# Designing a nanobody against a Bacteroidales thioesterase domain-containing protein

The target is a thioesterase domain-containing protein from Bacteroidales.

Target sequence: MEEYLQQLSESCRHTLVEWLGMEFTAIGEGWLEVRMPVDHRTCRPDGALHGGANMALAETVSGALSSISVPRELRYQVYGIEINGNHIKRASGRYVTGKAFFLHKGRRTHVVQVEIRDEDNTLITVNRVTNMVVEG

Starting nanobody, numbered sequentially along the chain: QVQLQESGGGLVQAGGSLRLSCVASGRTTIIDPMVWFRQAPGKERKFVAAIRADKTNYAESVKGRFTISRDNAKNTVHLQMNSLKPEDTAVYYCHSQKFMGTSEYWGKGTQVTVSS

In silico complex, binder last:
């Protein structure tokens, strides 16, 4: 599993993930964590963490989790088809962490929850993502 | 843009061995897994072997006879084929995918013919 953290990081160079300073930090069976800075790249003009940046974080970590969790050698591929989220509290500190985990890992669909928390472990945003699994 | 090029195919007698190679070139992006497929005349392209993050998988029909390996320094994957059977006759294709995407890459294939 740890080998995937390096592959994920390398695959995201020169993408939106790198532009927003996202880092893949931890991985385990059925879950993945990504850290995102709270700074000029991710904040609104008033300095608050942008809700859209949180959605980008949720898309990133949930898509990556699904992608590494299918038998890609048999040409199974993952496509995001829906994301929703609720912004609950303003983030404090220099970083937020998005943790993605499966609520449902089916043959044709994944339902992934993403919980985004600040350094004080306060829930900032909760997301639900549906990814479609397609056999090639 | 990734390009895959196979080599090492040929004609061999049953019981013999061949070693296929697939070289990846082009724009740097992470591609994983690296996969061999084969296609016999008139049949569908079928999975043979794959290597990802030091994990390997094999089709049941080739377990114990074929070995996949990777040389990351040369962006090359190999398929060592031992104890070849006439049923292994096929065009062998190298395949991969962009690790964080859906782009697929195929080589042009290399012919393996196993005679009785």
């Amino acid at each position: 599993m740890e080998e995937y953290l390096q592959q994920l990081s390398e695959s995201c160079r020169h993408t939106l993930v790198e532009w927003l300073g996202m880092e893949f930090t931890a991985i385990g069976e059925g879950w993945l964590e990504v850290r995102m800075p709270v700074d000029h790249r991710t904040c609104r003009p008033d300095g608050a963490l942008h809700g859209g940046a949180n959605m980008a974080l949720a898309e990133t970590v949930s898509g990556a989790l699904s992608s590494i969790s299918v038998p890609r050698e048999l040409r199974y591929q993952v496509y995001g088809i829906e994301i929703n989220g609720n912004h609950i509290k303003r983030a404090s500190g220099r970083y937020v962490t998005g943790k993605a985990f499966f609520l449902h890992k089916g043959r044709r669909t994944h339902v992934v929850q993403v919980e985004i928390r600040d350094e004080d472990n306060t829930l900032i945003t909760v997301n639900r993502v549906t990814n479609m699994v397609v056999e090639g | 843009q990734v390009q895959l090029q196979e080599s090492g195919g040929g004609l061999v007698q049953a019981g013999g061995s061949l070693r296929l190679s697939c070289v990846a070139s082009g724009r740097t992006t992470i591609i994983d897994p690296m996969v061999w497929f084969r296609q016999a005349p008139g049949k569908e392209r079928k999975f043979v072997a794959a290597i990802r993050a030091d994990k390997t998988n094999y089709a049941e029909s080739v377990k114990g006879r074929f070995t996949i390996s990777r040389d990351n320094a040369k962006n090359t994957v190999h398929l060592q084929m031992n104890s070849l059977k006439p049923e292994d006759t096929a065009v062998y294709y190298c395949h991969s995918q962009k690790f964080m995407g859906t782009s697929e890459y195929w080589g042009k294939g290399t012919q393996v013919t196993v005679s009785s």

Every structure and every binding outcome described here is computed; none has been measured.

## CDR2, position 52, and the CDR1 loop

Round 1 tests R52L. What R52L produces, where the target is concerned, is predicted to be far tighter binding, so the change is carried forward. In the starting design, the binder's R52, in CDR2, hydrogen-bonds the target's Y4 and the backbone of I68 and V70, and forms a salt bridge with E73. L52 gives all of that up and only grazes R72 and E73. Meanwhile the binder's I31, in CDR1, gains contact with the target's Y4, Q7 and L8. A plausible reason is that burying a charged arginine costs more than its polar contacts repay, a cost that nonpolar leucine avoids.

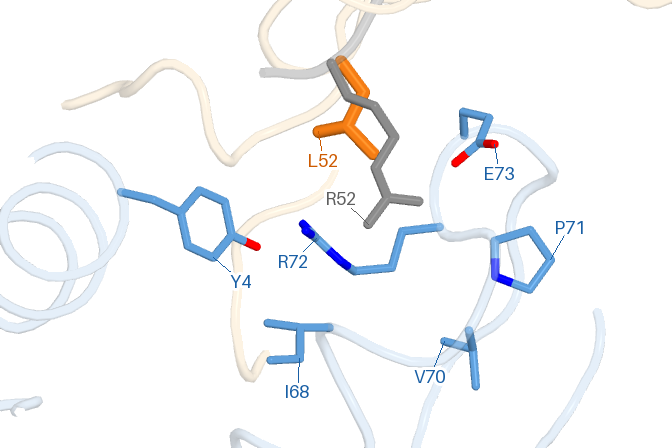
Close-up of R52L, with the old side chain in gray, the new one in orange and the target's Y4, I68, V70, P71, R72 and E73 in blue. The close-ups each come from a single predicted structure, whose polar contacts are dashed; the description keeps to bonds found in a majority of the models.

Round 2 makes two CDR1 changes, R27M and P33D. Regarding the target, the R27M and P33D variant is predicted to be a far worse binder than the incumbent, which stays as it was. The binder's R27 sits loosely near the target's R13 and H14, and M27 has no steady contact at all. P33 lies against R72 and E73; D33 keeps R72, adds a salt bridge to it, and loses E73. The new salt bridge evidently does not compensate. One possible cause is that D33 brings negative charge close to E73, but the two changes come together and this round cannot divide the blame.

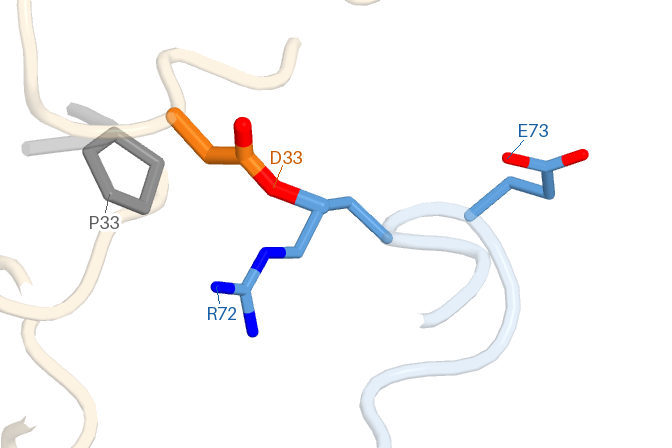
Close-up of P33D, shown with the target's R72 and E73.

## The tip of CDR3 and its CDR1 neighbors

Round 3 tests F99W. As a result of F99W, predicted affinity drops sharply, and the incumbent stands. F99, in CDR3, sits in a largely nonpolar pocket of the target formed by L8, S11, C12, F24, A64, S67 and I68. W99 keeps L8, A64, S67 and I68, reaches R72 and hydrogen-bonds S11, but loses C12 and F24. Tryptophan is bulkier than phenylalanine, so it probably fits this pocket less well, and the added hydrogen bond does not make up for that.

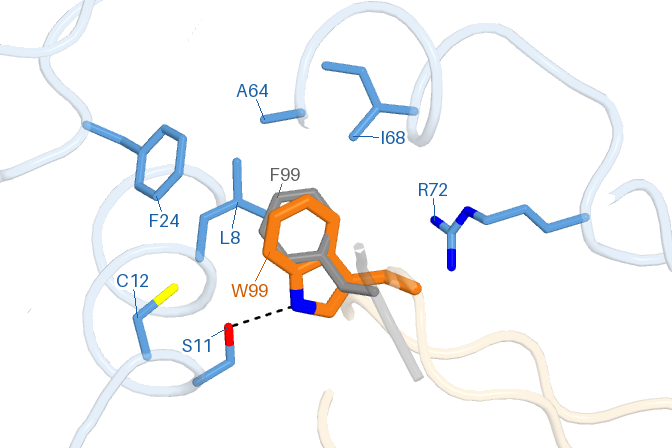
Close-up of F99W, shown with the target's L8, S11, C12, F24, A64, I68 and R72.

Round 4 makes two conservative CDR1 changes, T29S and I31V. What T29S and I31V produce, where the target is concerned, is predicted to be tighter binding, and both are carried forward. T29 touches the target's S11, whereas S29 hydrogen-bonds Q7. V31 keeps the contacts of I31 with Y4, Q7 and L8, and its backbone hydrogen bond to R72, while letting go of S11. Next door, the binder's D32 gains a salt bridge with R72. That pairing of opposite charges may contribute, but nothing here shows which change deserves the credit.

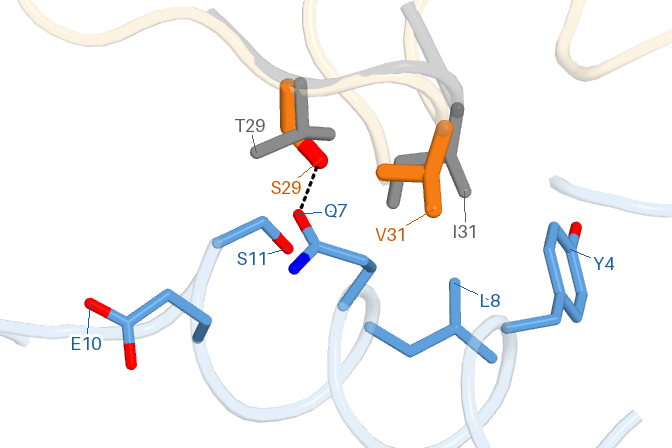
Close-up of T29S and I31V, shown with the target's Y4, Q7, L8, E10 and S11.

## Along CDR3, positions 98 to 100

Round 5 tests K98N. Regarding the target, the K98N variant is predicted to be a worse binder than the incumbent, and the change is dropped. Both K98 and N98 do no more than brush the target's R72, and no other contact shifts. The contacts therefore do not explain the loss. Removing a positive charge beside an arginine might even look helpful on paper, yet the prediction goes the other way.

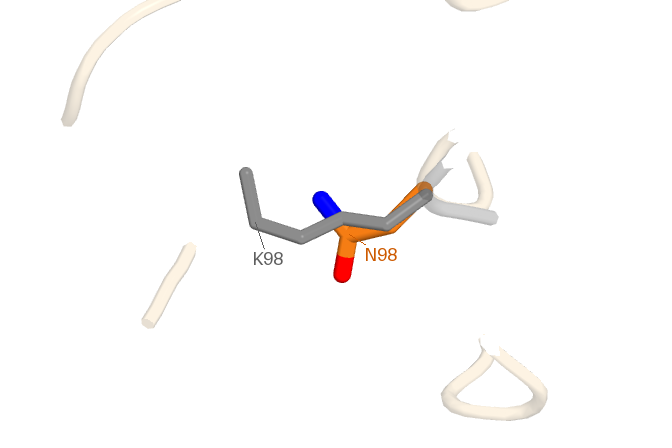
Close-up of K98N, with no target residue close enough to be drawn.

Round 6 tests M100F. As a result of M100F, predicted affinity decreases, and the incumbent is kept. M100 rests against the target's T60, G63 and A64, and its backbone hydrogen-bonds S67. F100 keeps the three side contacts and adds C12, but the backbone hydrogen bond goes. The neighboring F99 loses its contacts with C12 and S67, and the D32 salt bridge with R72 disappears. The likely reason is size: a bulky ring at 100 seems to crowd F99 out of part of its pocket.

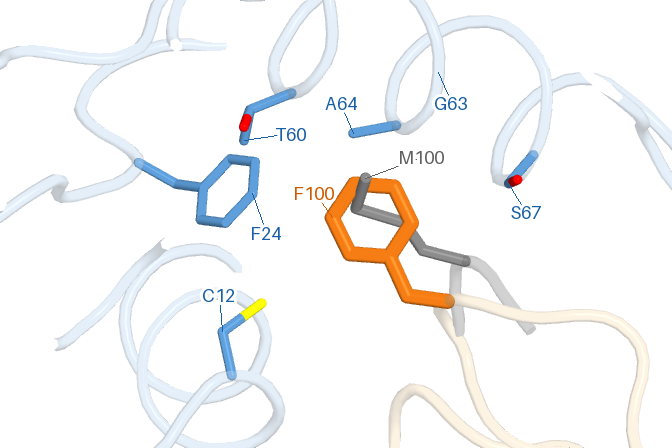
Close-up of M100F, shown with the target's C12, F24, T60, G63, A64 and S67.

Round 7 changes both neighbors at once, F99W and M100I. What F99W and M100I produce, where the target is concerned, is predicted to be weaker binding, so neither is adopted. W99 keeps L8, F24, A64 and I68 and gains hydrogen bonds to S11 and, through its own backbone, to R72, but loses C12 and S67. I100 touches A64 and S67, giving up T60, G63 and the backbone hydrogen bond to S67. The salt bridge from D32 to R72 and the hydrogen bond from S29 to Q7 are also lost. As in round 3, tryptophan's bulk is a plausible problem, though the share due to M100I is unknown.

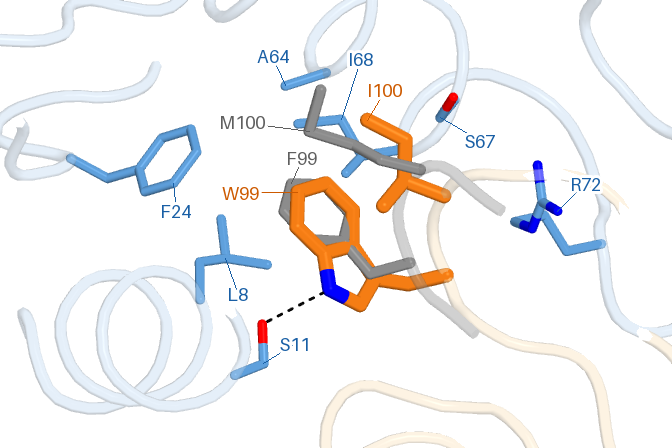
Close-up of F99W and M100I, shown with the target's L8, S11, F24, A64, S67, I68 and R72.

## The CDR1 flank and position 95 in CDR3

Round 8 makes two changes in CDR1, R27S and V35I. Regarding the target, the R27S and V35I variant is predicted to be a far worse binder than the incumbent, which remains in place. R27 sits near the target's R13, a pairing of like charges, and S27 merely grazes E10. V35 lies against E73, while I35 touches E73, R72 and R75 only lightly. The binder also loses the S29 hydrogen bond to Q7, the D32 salt bridge with R72 and the contact of P33 with E73. Relieving the repulsion at R13 does not rescue the design. The extra bulk of isoleucine may disturb the loop, but the two changes cannot be separated.

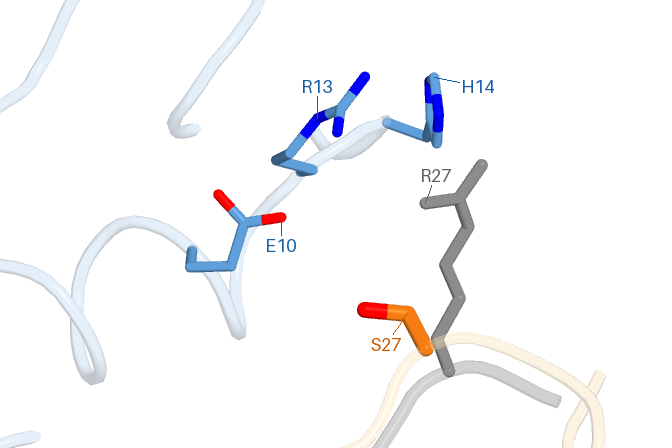
Close-up of R27S, shown with the target's E10, R13 and H14.

Round 9 tests H95Q. As a result of H95Q, predicted affinity decreases, and H95 stays. Both H95 and Q95, in CDR3, only skim the target's R75. Elsewhere, Q97 gains a hydrogen bond to the backbone of R72, while D32 loses its salt bridge with R72 and T102 its side contact with Q77. Glutamine lacks an aromatic ring to set against R75, which may matter, though the direct contact hardly changes.

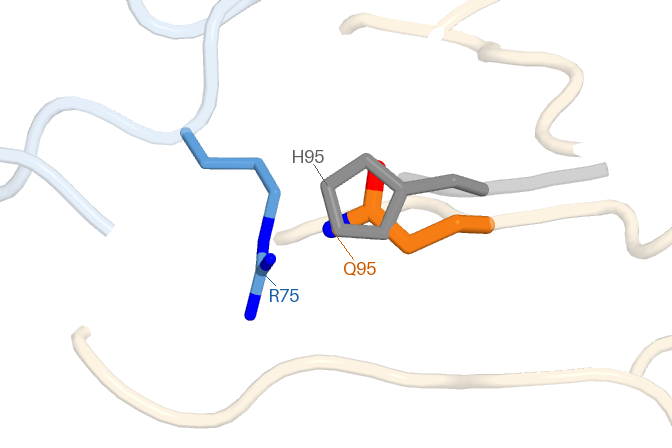
Close-up of H95Q, shown with the target's R75.

Round 10 tests H95Y. What H95Y produces, where the target is concerned, is predicted to be tighter binding, and Y95 joins the incumbent. Y95 rests firmly against R75, where H95 only skims it. The binder's Q97 now lies against R72 and hydrogen-bonds the backbone of Y76, although T102 loses its side contact with Q77. A larger aromatic ring probably offers the arginine a better surface.

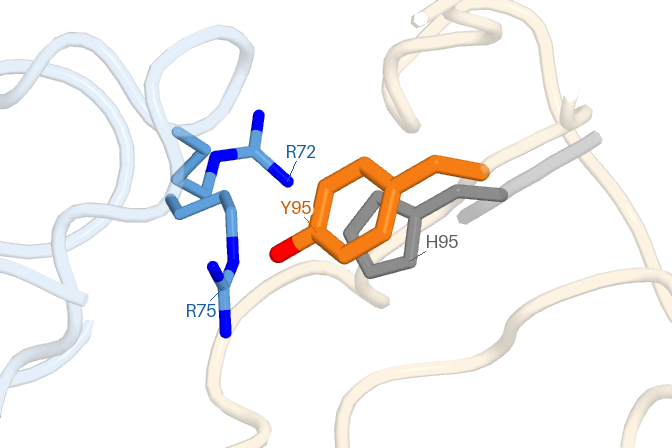
Close-up of H95Y, shown with the target's R72 and R75.

## CDR1 and CDR3 around R72 and R75

Round 11 tests V31L. Regarding the target, the V31L variant is predicted to be a worse binder than the incumbent, so V31 stays. L31 makes the same contacts as V31: Y4, Q7, L8 and the backbone hydrogen bond to R72. The losses lie around it: S29 no longer bonds Q7, D32 no longer pairs with R72, and F99 leaves C12. Leucine's slightly greater size may push the neighboring residues out of place.

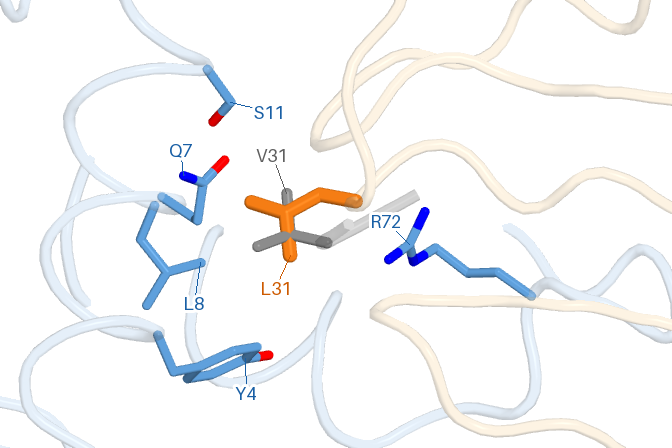
Close-up of V31L, shown with the target's Y4, Q7, L8, S11 and R72.

Round 12 tests Y95R. As a result of Y95R, predicted affinity drops sharply, and Y95 is retained. R95 still lies against the target's R75, but now sets positive charge beside positive charge. Q97 loses both R72 and the backbone of Y76, and the D32 salt bridge goes too, while F99 regains S11 and T102 regains Q77. Repulsion between the two arginines is the likeliest reason.

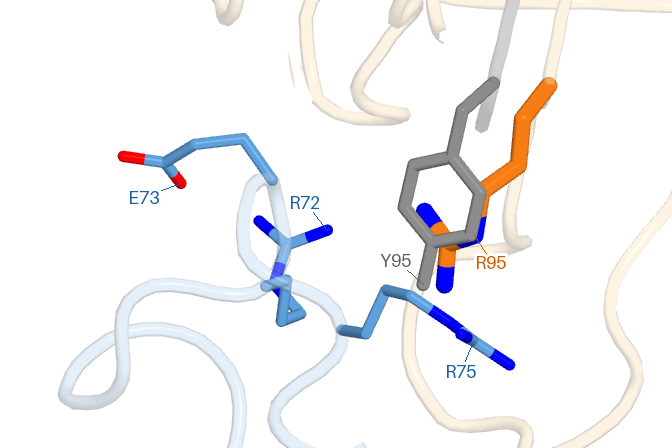
Close-up of Y95R, shown with the target's R72, E73 and R75.

Round 13 tests K98D. What K98D produces, where the target is concerned, is predicted to be far weaker binding, and K98 remains. K98 only brushes R72, and the model cannot place D98 with confidence. An acid near an arginine might be expected to help, so the contacts leave this result unexplained.

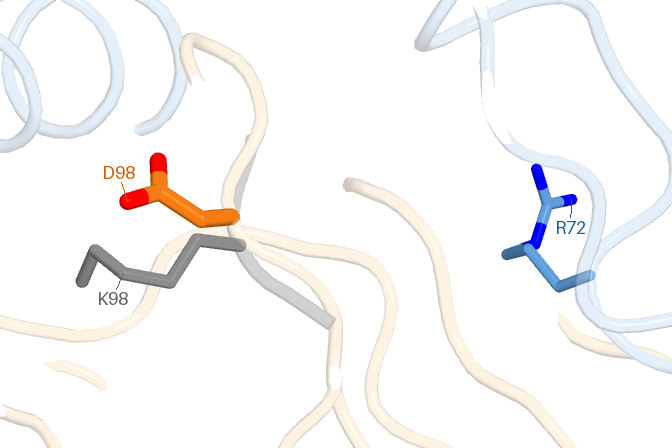
Close-up of K98D, shown with the target's R72.

Round 14 tests P33S. Regarding the target, the P33S variant is predicted to be a far worse binder than the incumbent, and P33 is kept. P33 touches both R72 and E73; S33 keeps only R72, and D32 loses its salt bridge there. Serine is smaller and more polar than proline, so it probably covers this patch less well.

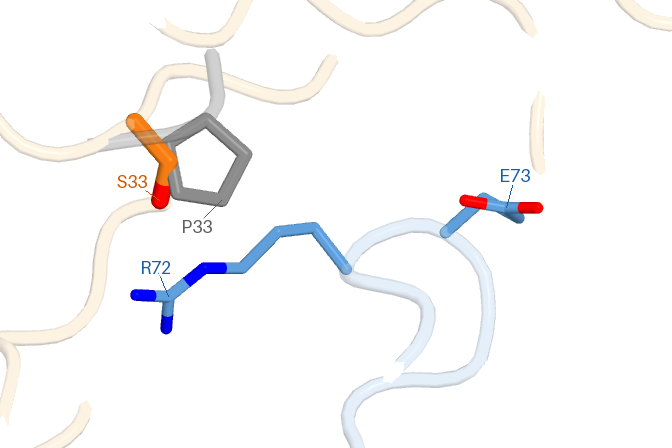
Close-up of P33S, shown with the target's R72 and E73.

Round 15 changes both loops, V31E and F99S. As a result of V31E and F99S, predicted affinity drops sharply, and neither change is kept. V31 touches Y4, Q7 and L8, and F99 fills the pocket lined by L8, C12, F24, A64, S67 and I68. Neither E31 nor S99 can be placed with confidence. Charge at 31 and a small polar group at 99 both suit nonpolar surroundings poorly, though their separate effects are unknown.

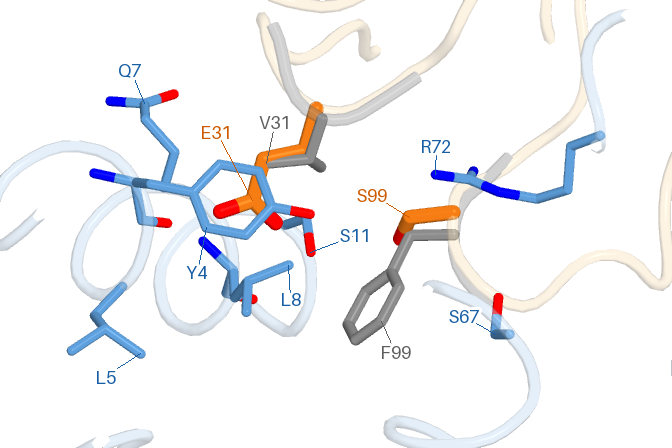
Close-up of V31E and F99S, with the variant laid onto the earlier design's pose and the target's Y4, L5, Q7, L8, S11, S67 and R72 shown.

## The final design

The best design carries R52L, T29S, I31V and H95Y, and is predicted to bind far better than the starting nanobody.

Final nanobody: QVQLQESGGGLVQAGGSLRLSCVASGRTSIVDPMVWFRQAPGKERKFVAAILADKTNYAESVKGRFTISRDNAKNTVHLQMNSLKPEDTAVYYCYSQKFMGTSEYWGKGTQVTVSS

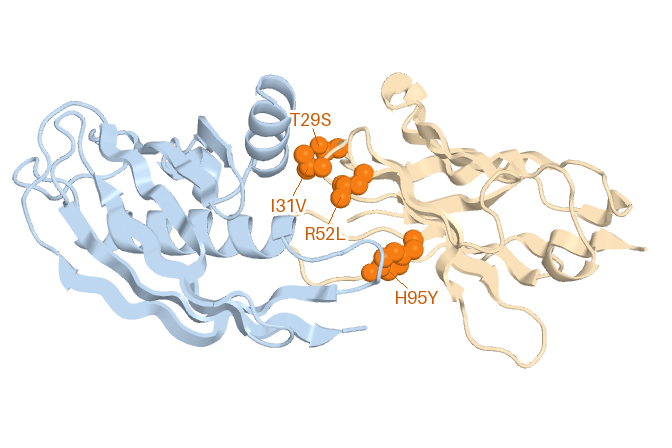
The whole final complex, with the target in pale blue, the binder in pale orange and the side chains that differ from the start as orange spheres.

## What this target wants from a binder

The predictions favor a nonpolar core flanked by well-placed contacts to arginines. At 99, phenylalanine fills the pocket between L8, F24 and I68; tryptophan appears in two losing variants, once alone, and serine in one alongside another change. At 100, methionine is favored over phenylalanine, with isoleucine tested only beside F99W. At 31, a compact valine is preferred to leucine, and glutamate fares badly in company with F99S.

Proline at 33 looks important: serine alone is predicted to be far worse, and aspartate fails in a paired change despite its salt bridge to R72. At 95, an aromatic tyrosine against R75 is favored over histidine, glutamine and especially arginine. At 52, leucine is strongly preferred to arginine, a reminder that more polar contacts need not mean tighter predicted binding.

Keep K98, even though its contacts do not show why it matters. Treat 27 and 35 cautiously, since they are tested only in combinations. D32 with R72 and E104 with R75 are sensible charge pairs to preserve, but neither binder residue is itself varied. Above all, the predictions advise against oversized rings in the F99 pocket and against positive charge facing R75.